# A nanobody against a BrnT family toxin: design review

The nanobody covered a stretch of beta sheet and adjoining loops on a bacterial BrnT family toxin. This surface offered aromatic side chains to rest against, an accessible run of backbone for hydrogen bonding, and several glutamates.

Target sequence: MAITYDFEWDPKKAQTNKMKHDVNFEEAATLFLDPMAMTIYDPEHSREEERWVTLGISKNSRLLLVCHTFHEKDLDAVTIRIFSSRKATKREVQEYGELK

Starting nanobody: QVQLVESGGGLVQPGGSLRLSCAASGIIFGYSSAGWYRQAPGKQRELVARSSPDGRTKYADSVKGRFTISRDNDKSTVYLQMNSLKPEDTAVYYCNIKHGSIYGGVPVSSWGQGTQVTVSS

This is the structural model for those sequences.
Amino acid sequence: MAITYDFEWDPKKAQTNKMKHDVNFEEAATLFLDPMAMTIYDPEHSREEERWVTLGISKNSRLLLVCHTFHEKDLDAVTIRIFSSRKATKREVQEYGELK
Amino acid sequence: QVQLVESGGGLVQPGGSLRLSCAASGIIFGYSSAGWYRQAPGKQRELVARSSPDGRTKYADSVKGRFTISRDNDKSTVYLQMNSLKPEDTAVYYCNIKHGSIYGGVPVSSWGQGTQVTVSS
Repeated sequence: MAITYDFEWDPKKAQTNKMKHDVNFEEAATLFLDPMAMTIYDPEHSREEERWVTLGISKNSRLLLVCHTFHEKDLDAVTIRIFSSRKATKREVQEYGELK
Repeated sequence: QVQLVESGGGLVQPGGSLRLSCAASGIIFGYSSAGWYRQAPGKQRELVARSSPDGRTKYADSVKGRFTISRDNDKSTVYLQMNSLKPEDTAVYYCNIKHGSIYGGVPVSSWGQGTQVTVSS
């Protein structure tokens, strides 16, 4: 059974993120198409809700880190809410290369 | 493949107790978020309790003080201790595991098959 993934975000956060990091959330969402992406739980930013980080390559060939939530709407639908994204650090580039 | 095996459901009288178990295999359980949901007939599935990898827990208001979620990472198992059970707790209880993808891919959510809890005289 296929899983449907939906993306959402606060438009104000998206604008702030683009100004600060030069990453729009439309591009950030494409990183979830990367079969080599890695996702881990982010305890530093998990307070009232579970937050995760995903490191992967966008459709524009940039390695990005995306901070997001991950919620089941029903058995075959998942919603990802993006609240920040930035370019990968030097260490994160190394980590991504080591997964090969 | 992630496999989830739930157990511990059954029929109890009001005020009774049950302990649900969900054993997981095929994942790195210590890095996973584990939770229990329930669904009564004609109602939407709702969160009951969730245990995050960092030890934080979250409970539905209707079960706070009566239910306790816990985990044993060595056994890859999440538990739900249900005390002071009420007829309105009657539902199918589902285990849910959210896990990251350390070796590629998107984050994944896996569900158990459910175990019936019935609270009745």

None of these binders was made or assayed; all structures and outcomes were computed. Residues are numbered sequentially along each chain, without an antibody numbering scheme.

In the starting model, the binder's CDR3 loop ran along target Pro35 to Thr39 and across Tyr5, Phe32 and Phe70. CDR1 and CDR2 faced target Tyr41, Glu50 and Trp52. Each mutant was compared with the reference, meaning the best design up to that point.

## The CDR2 and CDR3 contact surfaces

The first mutant changed binder serine 51 to lysine, proline 53 to tryptophan, serine 101 to leucine and proline 107 to glutamine. The first three had respectively grazed target Glu50, rested on Tyr41 and paired with the Thr39 backbone; Pro107 had met target Tyr5, Phe32, Thr39 and Phe70. Predicted binding was far weaker. No reliable pose emerged, and the damage could not be assigned to one replacement.

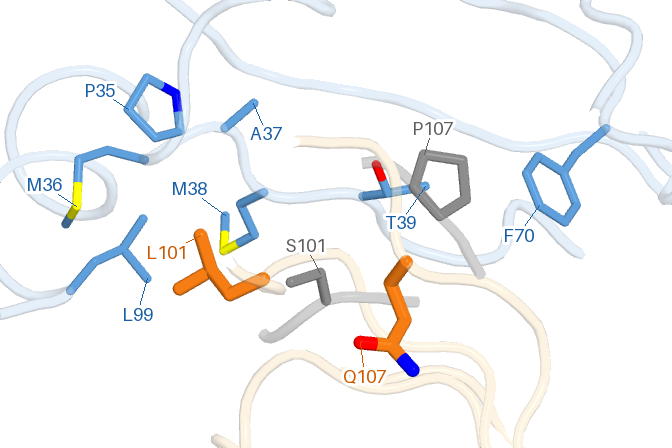
Proline 107 to glutamine and serine 101 to leucine near target Thr39 and Phe70, with old side chains gray, new ones orange and target residues blue. These views use one predicted model apiece and draw its polar contacts as dashes; the text counts only contacts that most of the models share.

In CDR3, valine 106 to glycine was paired with valine 108 to serine. Val106 had leaned on target Tyr5 and Phe32, while Val108 skimmed Phe70. The modelled interface improved, and this became the reference. Both new residues made only light contact, but binder Pro107 gained packing against target Tyr5 and His68. Smaller neighbours may have let the proline settle, outweighing lost contacts with target Leu75 and a lost salt bridge to Glu72.

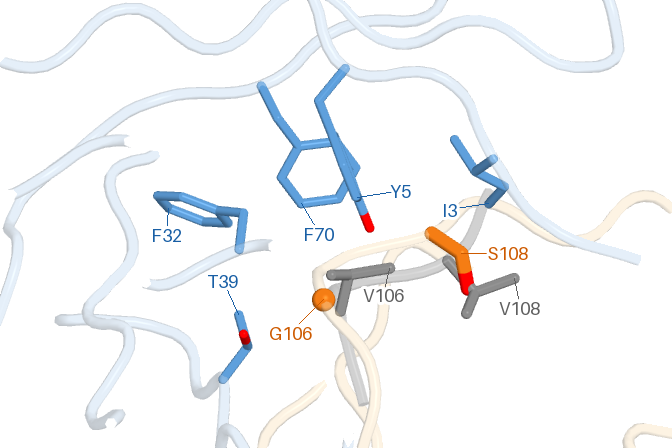
Valine 106 to glycine and valine 108 to serine near target Tyr5, Phe32 and Phe70.

Binder glycine 104 to histidine and serine 109 to histidine altered residues that had brushed target Pro35 to Ala37 and rested on Glu72, respectively. The pair was predicted to be neutral and was not kept. His104 found no steady partner, while His109 touched target Glu72 and Val78 and bonded to the Leu75 backbone. Binder Trp111 lost its hydrogen bond to target Glu72, perhaps offsetting the gains.

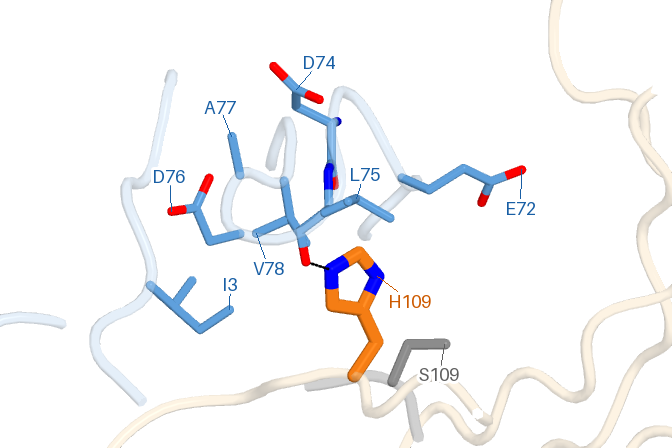
Serine 109 to histidine beside target Glu72, Leu75 and Val78.

In CDR2, arginine 56 to phenylalanine replaced a side chain that hydrogen-bonded to the target Ser46 backbone and lay against the like-charged Arg47. The mutant was predicted to bind more weakly. The ring rested on target Glu48 and Glu49, probably a poor exchange for a hydrogen bond in such a polar loop.

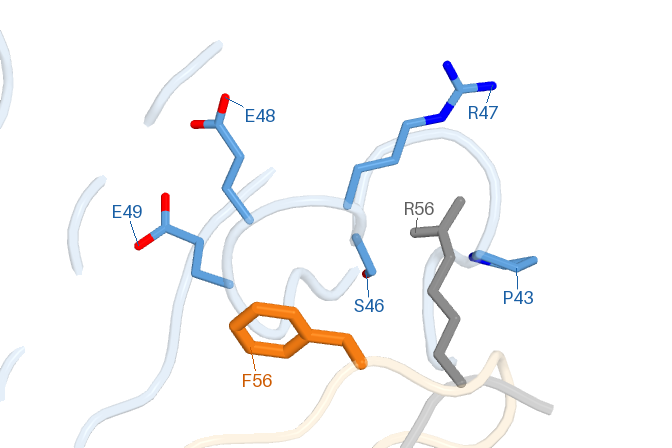
Arginine 56 to phenylalanine beside target Ser46 to Glu49.

Binder serine 108 to asparagine enlarged a residue in glancing contact with target Ile3 and Phe70. Predicted binding was essentially unchanged, so serine stayed. Asparagine settled against target Ile3 while binder Ser33 lost contact with target Trp52, suggesting an even trade.

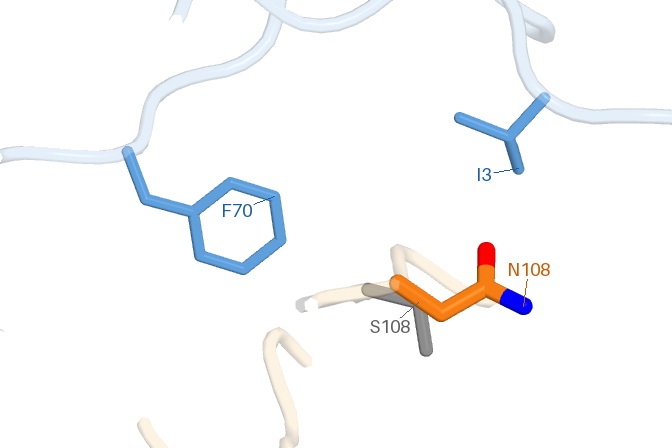
Serine 108 to asparagine near target Ile3 and Phe70.

Another mutant combined binder serine 33 to isoleucine, serine 101 to tyrosine, glycine 106 to leucine and serine 108 to leucine. Ser33 had hydrogen-bonded to target Glu50 and touched Trp52; the others made only faint contacts. The modelled interface deteriorated sharply, leaving no dependable pose. Isoleucine lacks serine's hydroxyl, and the added bulk may have crowded CDR3, but neither cause was isolated.

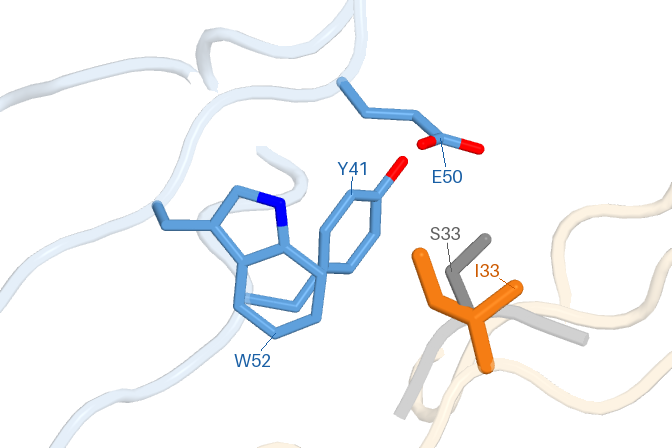
Serine 33 to isoleucine near target Tyr41, Glu50 and Trp52.

## CDR3 along Pro35 and the aromatic patch

Binder glycine 105 to alanine came with glycine 106 to tyrosine. Gly105 had bonded backbone to backbone with target Pro35, and Gly106 had grazed Tyr5 and Thr39. The pair was predicted to be strongly deleterious. The binder could not be placed with confidence, possibly because this stretch needed glycine's small size or backbone freedom.

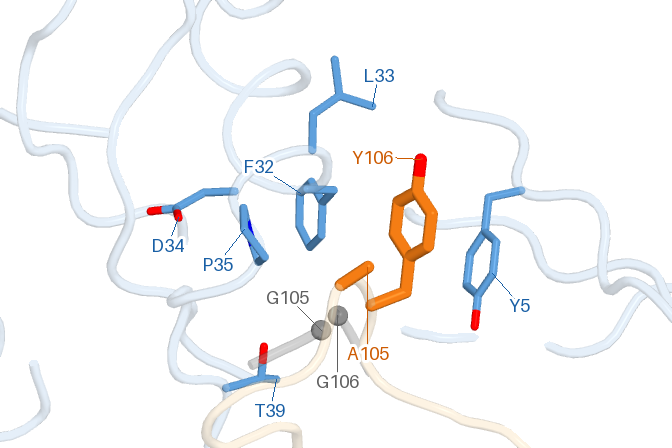
Glycine 105 to alanine and glycine 106 to tyrosine near target Tyr5, Phe32 and Pro35.

Binder serine 108 to valine and serine 109 to tyrosine changed a light contact with target Ile3 and Phe70 and a firmer one with Glu72. Predicted binding weakened. With no trustworthy pose, contacts could not explain why, although the result fitted a possible preference for a polar residue at 108.

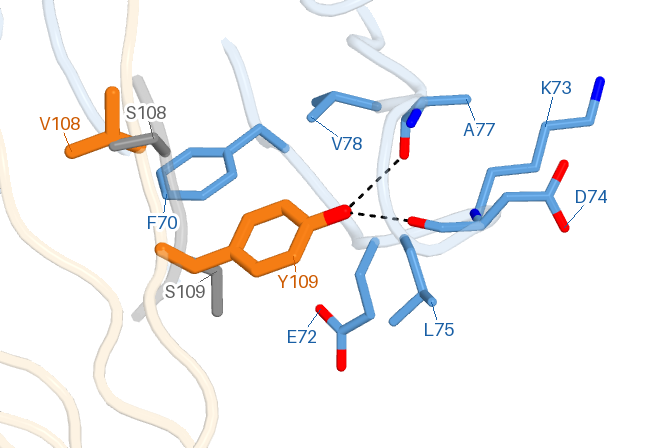
Serine 108 to valine and serine 109 to tyrosine near target Phe70, Glu72 and Leu75.

Binder glycine 105 to phenylalanine altered only the backbone partner of target Pro35. The modelled interface deteriorated. The hydrogen bond disappeared and the ring merely brushed target Tyr5, suggesting that a side chain here disturbed the close approach of the backbones.

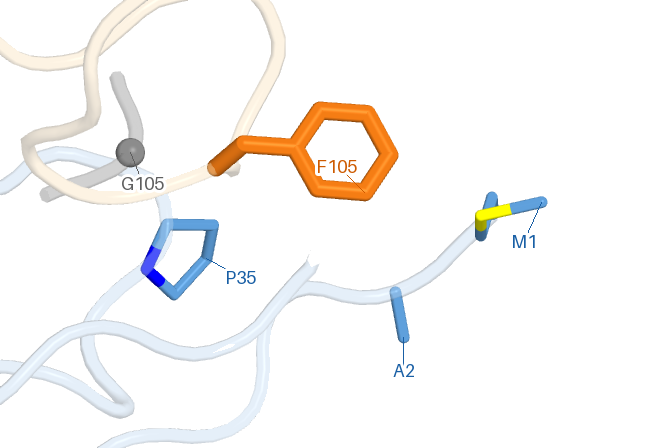
Glycine 105 to phenylalanine near target Met1, Ala2 and Pro35.

Binder proline 107 to alanine accompanied serine 108 to valine. The proline had nestled among target Tyr5, Phe32, Thr39, His68, Phe70 and Ile80, its backbone bonded to Tyr5; the serine had skimmed Ile3 and Phe70. The mutant was predicted to bind far more weakly and had no reliable pose. Losing the proline ring probably left that patch underfilled, though valine may have contributed.

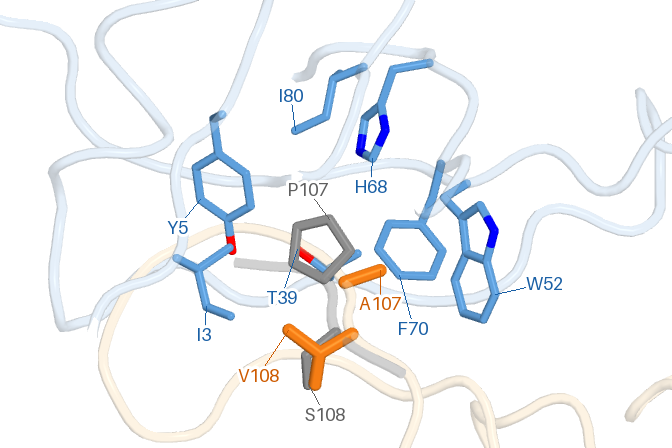
Proline 107 to alanine and serine 108 to valine near target Tyr5, His68 and Phe70.

Binder glycine 100 to histidine, at a site just reaching target Thr39, was combined with glycine 105 to phenylalanine opposite target Pro35. The combination was predicted to be deleterious. Its pose was uncertain, and since Phe105 had been unfavorable alone, the histidine's effect remained unknown.

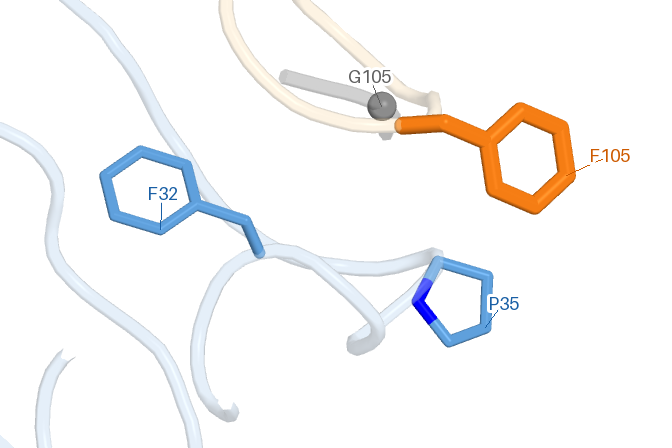
Glycine 105 to phenylalanine near target Phe32 and Pro35.

## Tyr41, Glu50 and the neighbouring backbone

In CDR2, serine 52 to phenylalanine replaced a residue that touched target Tyr41 and hydrogen-bonded to Glu50. The mutant was predicted to bind far more tightly and became the reference. The ring lay against both target residues, and binder Ile28 and Ser33 gained contacts with target Ile40 and Tyr41, respectively. Broader packing apparently outweighed losing the serine's hydrogen bond and binder Asp54's contacts with target Tyr41.

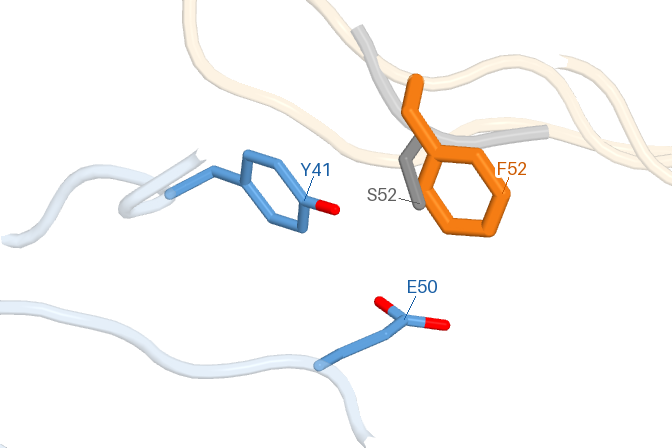
Serine 52 to phenylalanine beside target Tyr41 and Glu50.

Binder glycine 105 to asparagine placed a polar side chain on a residue now paired with the backbones of target Pro35 and Ala37. Predicted binding weakened. Those bonds gave way to one from its backbone to target Tyr5. As polar and aromatic replacements both broke the pairing, the position probably needed glycine itself.

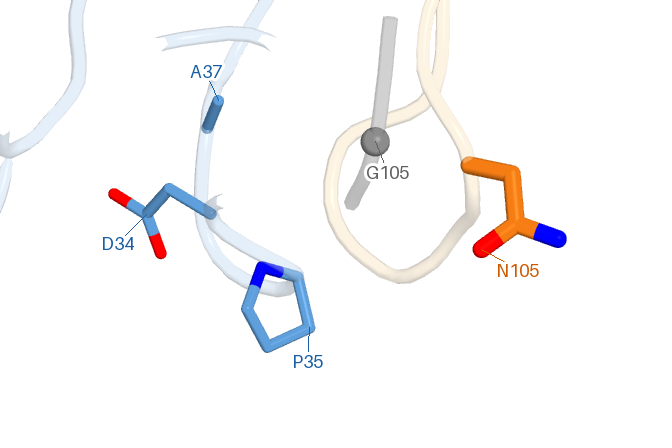
Glycine 105 to asparagine near target Asp34, Pro35 and Ala37.

In CDR1, serine 33 to aspartate changed a residue that sat against target Tyr41 and Trp52 and hydrogen-bonded to Glu50. The modelled interface deteriorated severely. No pose was dependable, but repulsion between the new carboxylate and target Glu50 was a likely cause.

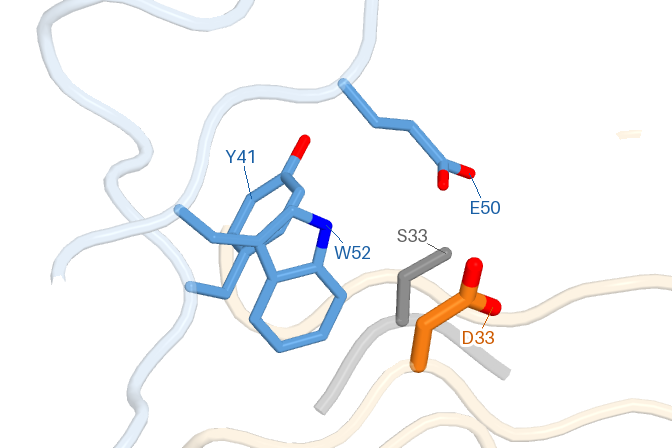
Serine 33 to aspartate near target Tyr41, Glu50 and Trp52.

The next mutant changed binder glycine 30 to serine, lysine 98 to histidine, isoleucine 102 to tyrosine and tyrosine 103 to glycine. Gly30 had no steady partner, Lys98 lay on target Trp52 and Phe70, and the other two grazed target Leu99 and Pro35, respectively. The set was predicted to be beneficial and was carried forward whole.

Ser30 still lacked a partner, but His98 hydrogen-bonded to target Glu50 and Glu72, and Tyr102 covered target Met38 and Ile40. Binder Gly103 and Ser101 paired with the backbones of target Ala37 and Thr39. Any of these gains could have helped, even as binder Ile28 and Tyr31 lost contact with target Ile40.

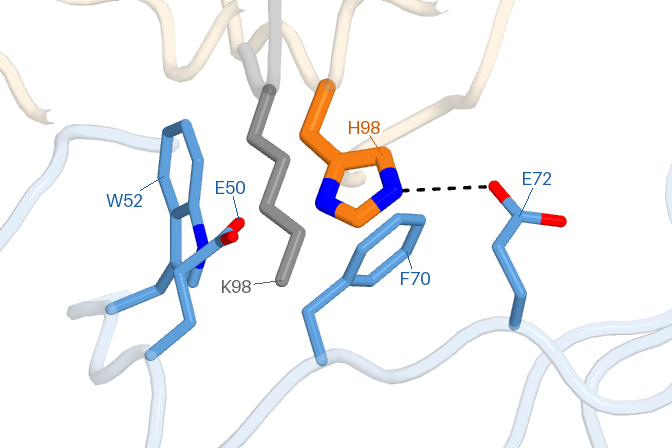
Lysine 98 to histidine among target Glu50, Trp52, Phe70 and Glu72.

Binder serine 32 to valine, phenylalanine 52 to valine, glycine 100 to leucine and glycine 103 to phenylalanine came together. Ser32 had no stable contact, Phe52 covered target Tyr41 and Glu50, Gly100 skimmed target Thr39 and Trp52, and Gly103 paired with target Ala37. Predicted binding was far weaker, with no credible pose. Removing the ring at 52 and crowding the glycine sites were both plausible causes.

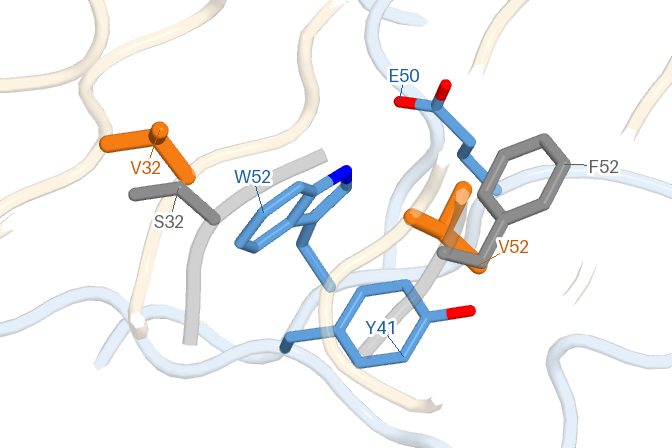
Phenylalanine 52 to valine and serine 32 to valine near target Tyr41, Glu50 and Trp52.

## The strand and loop from Thr39 to Arg47

In CDR1, tyrosine 31 to asparagine shortened a residue that by now only brushed target Tyr41 and Trp52. The modelled interface improved, making this the reference. Asparagine hydrogen-bonded to the backbone of target Thr39 and Tyr41 and rested against Ile40. Its compact amide, both donor and acceptor, probably matched the strand better than a ring.

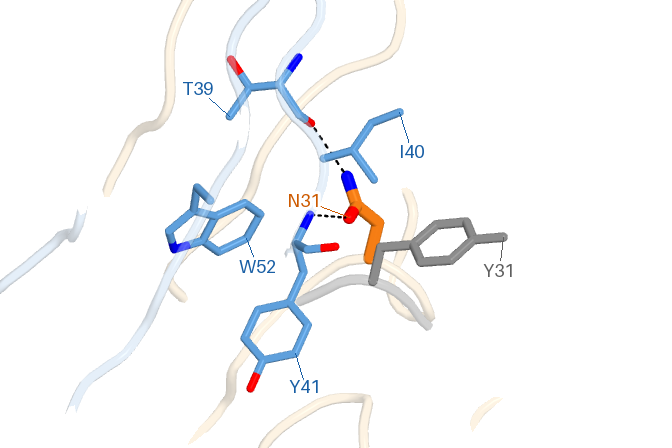
Tyrosine 31 to asparagine beside target Thr39, Ile40 and Tyr41.

Binder arginine 56 to lysine kept the charge of a residue that lay against target Ser46 and Arg47 and bonded to their backbones. The replacement was predicted to be neutral, and arginine stayed. Lysine only grazed target Pro43 and Ser46, and binder Asp54 lost its regained contacts with target Tyr41. The contacts did not explain why these losses cost so little.

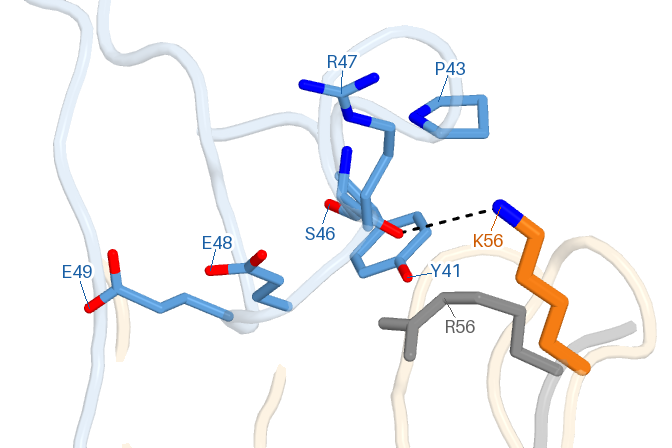
Arginine 56 to lysine near target Pro43, Ser46 and Arg47.

## The whole interface

The best design carried Ser30, Asn31, Phe52, His98, Tyr102, Gly103, Gly106 and Ser108, and was predicted to bind far more tightly than the starting nanobody, with a confidently modelled interface.

Final nanobody: QVQLVESGGGLVQPGGSLRLSCAASGIIFSNSSAGWYRQAPGKQRELVARSFPDGRTKYADSVKGRFTISRDNDKSTVYLQMNSLKPEDTAVYYCNIHHGSYGGGGPSSSWGQGTQVTVSS

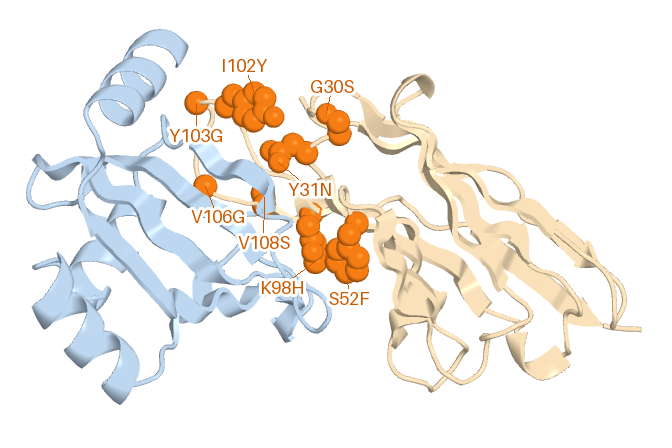
The final complex, with the target pale blue, the binder pale orange and side chains that differ from the start as orange spheres.

The predictions favored a glycine-rich CDR3 whose backbone paired with target Pro35, Ala37 and Thr39, with binder Pro107 seated among target Tyr5, Phe32, His68 and Phe70. Single replacements gave the clearest support for an aromatic ring at binder position 52 against target Tyr41, a small amide at 31 along the target strand, and glycine at 105. Binder His98 between the target glutamates, Tyr102 over target Met38 and Ile40, and small residues at 103, 106 and 108 were favored only as parts of combinations.

At binder position 33 the models favored keeping serine's hydroxyl beside target Glu50, and at 56 they accepted arginine or lysine. They argued against an acid at 33, phenylalanine at 56 and every side chain tried at 105, and, less directly, against replacing Pro107 or adding bulk at 106.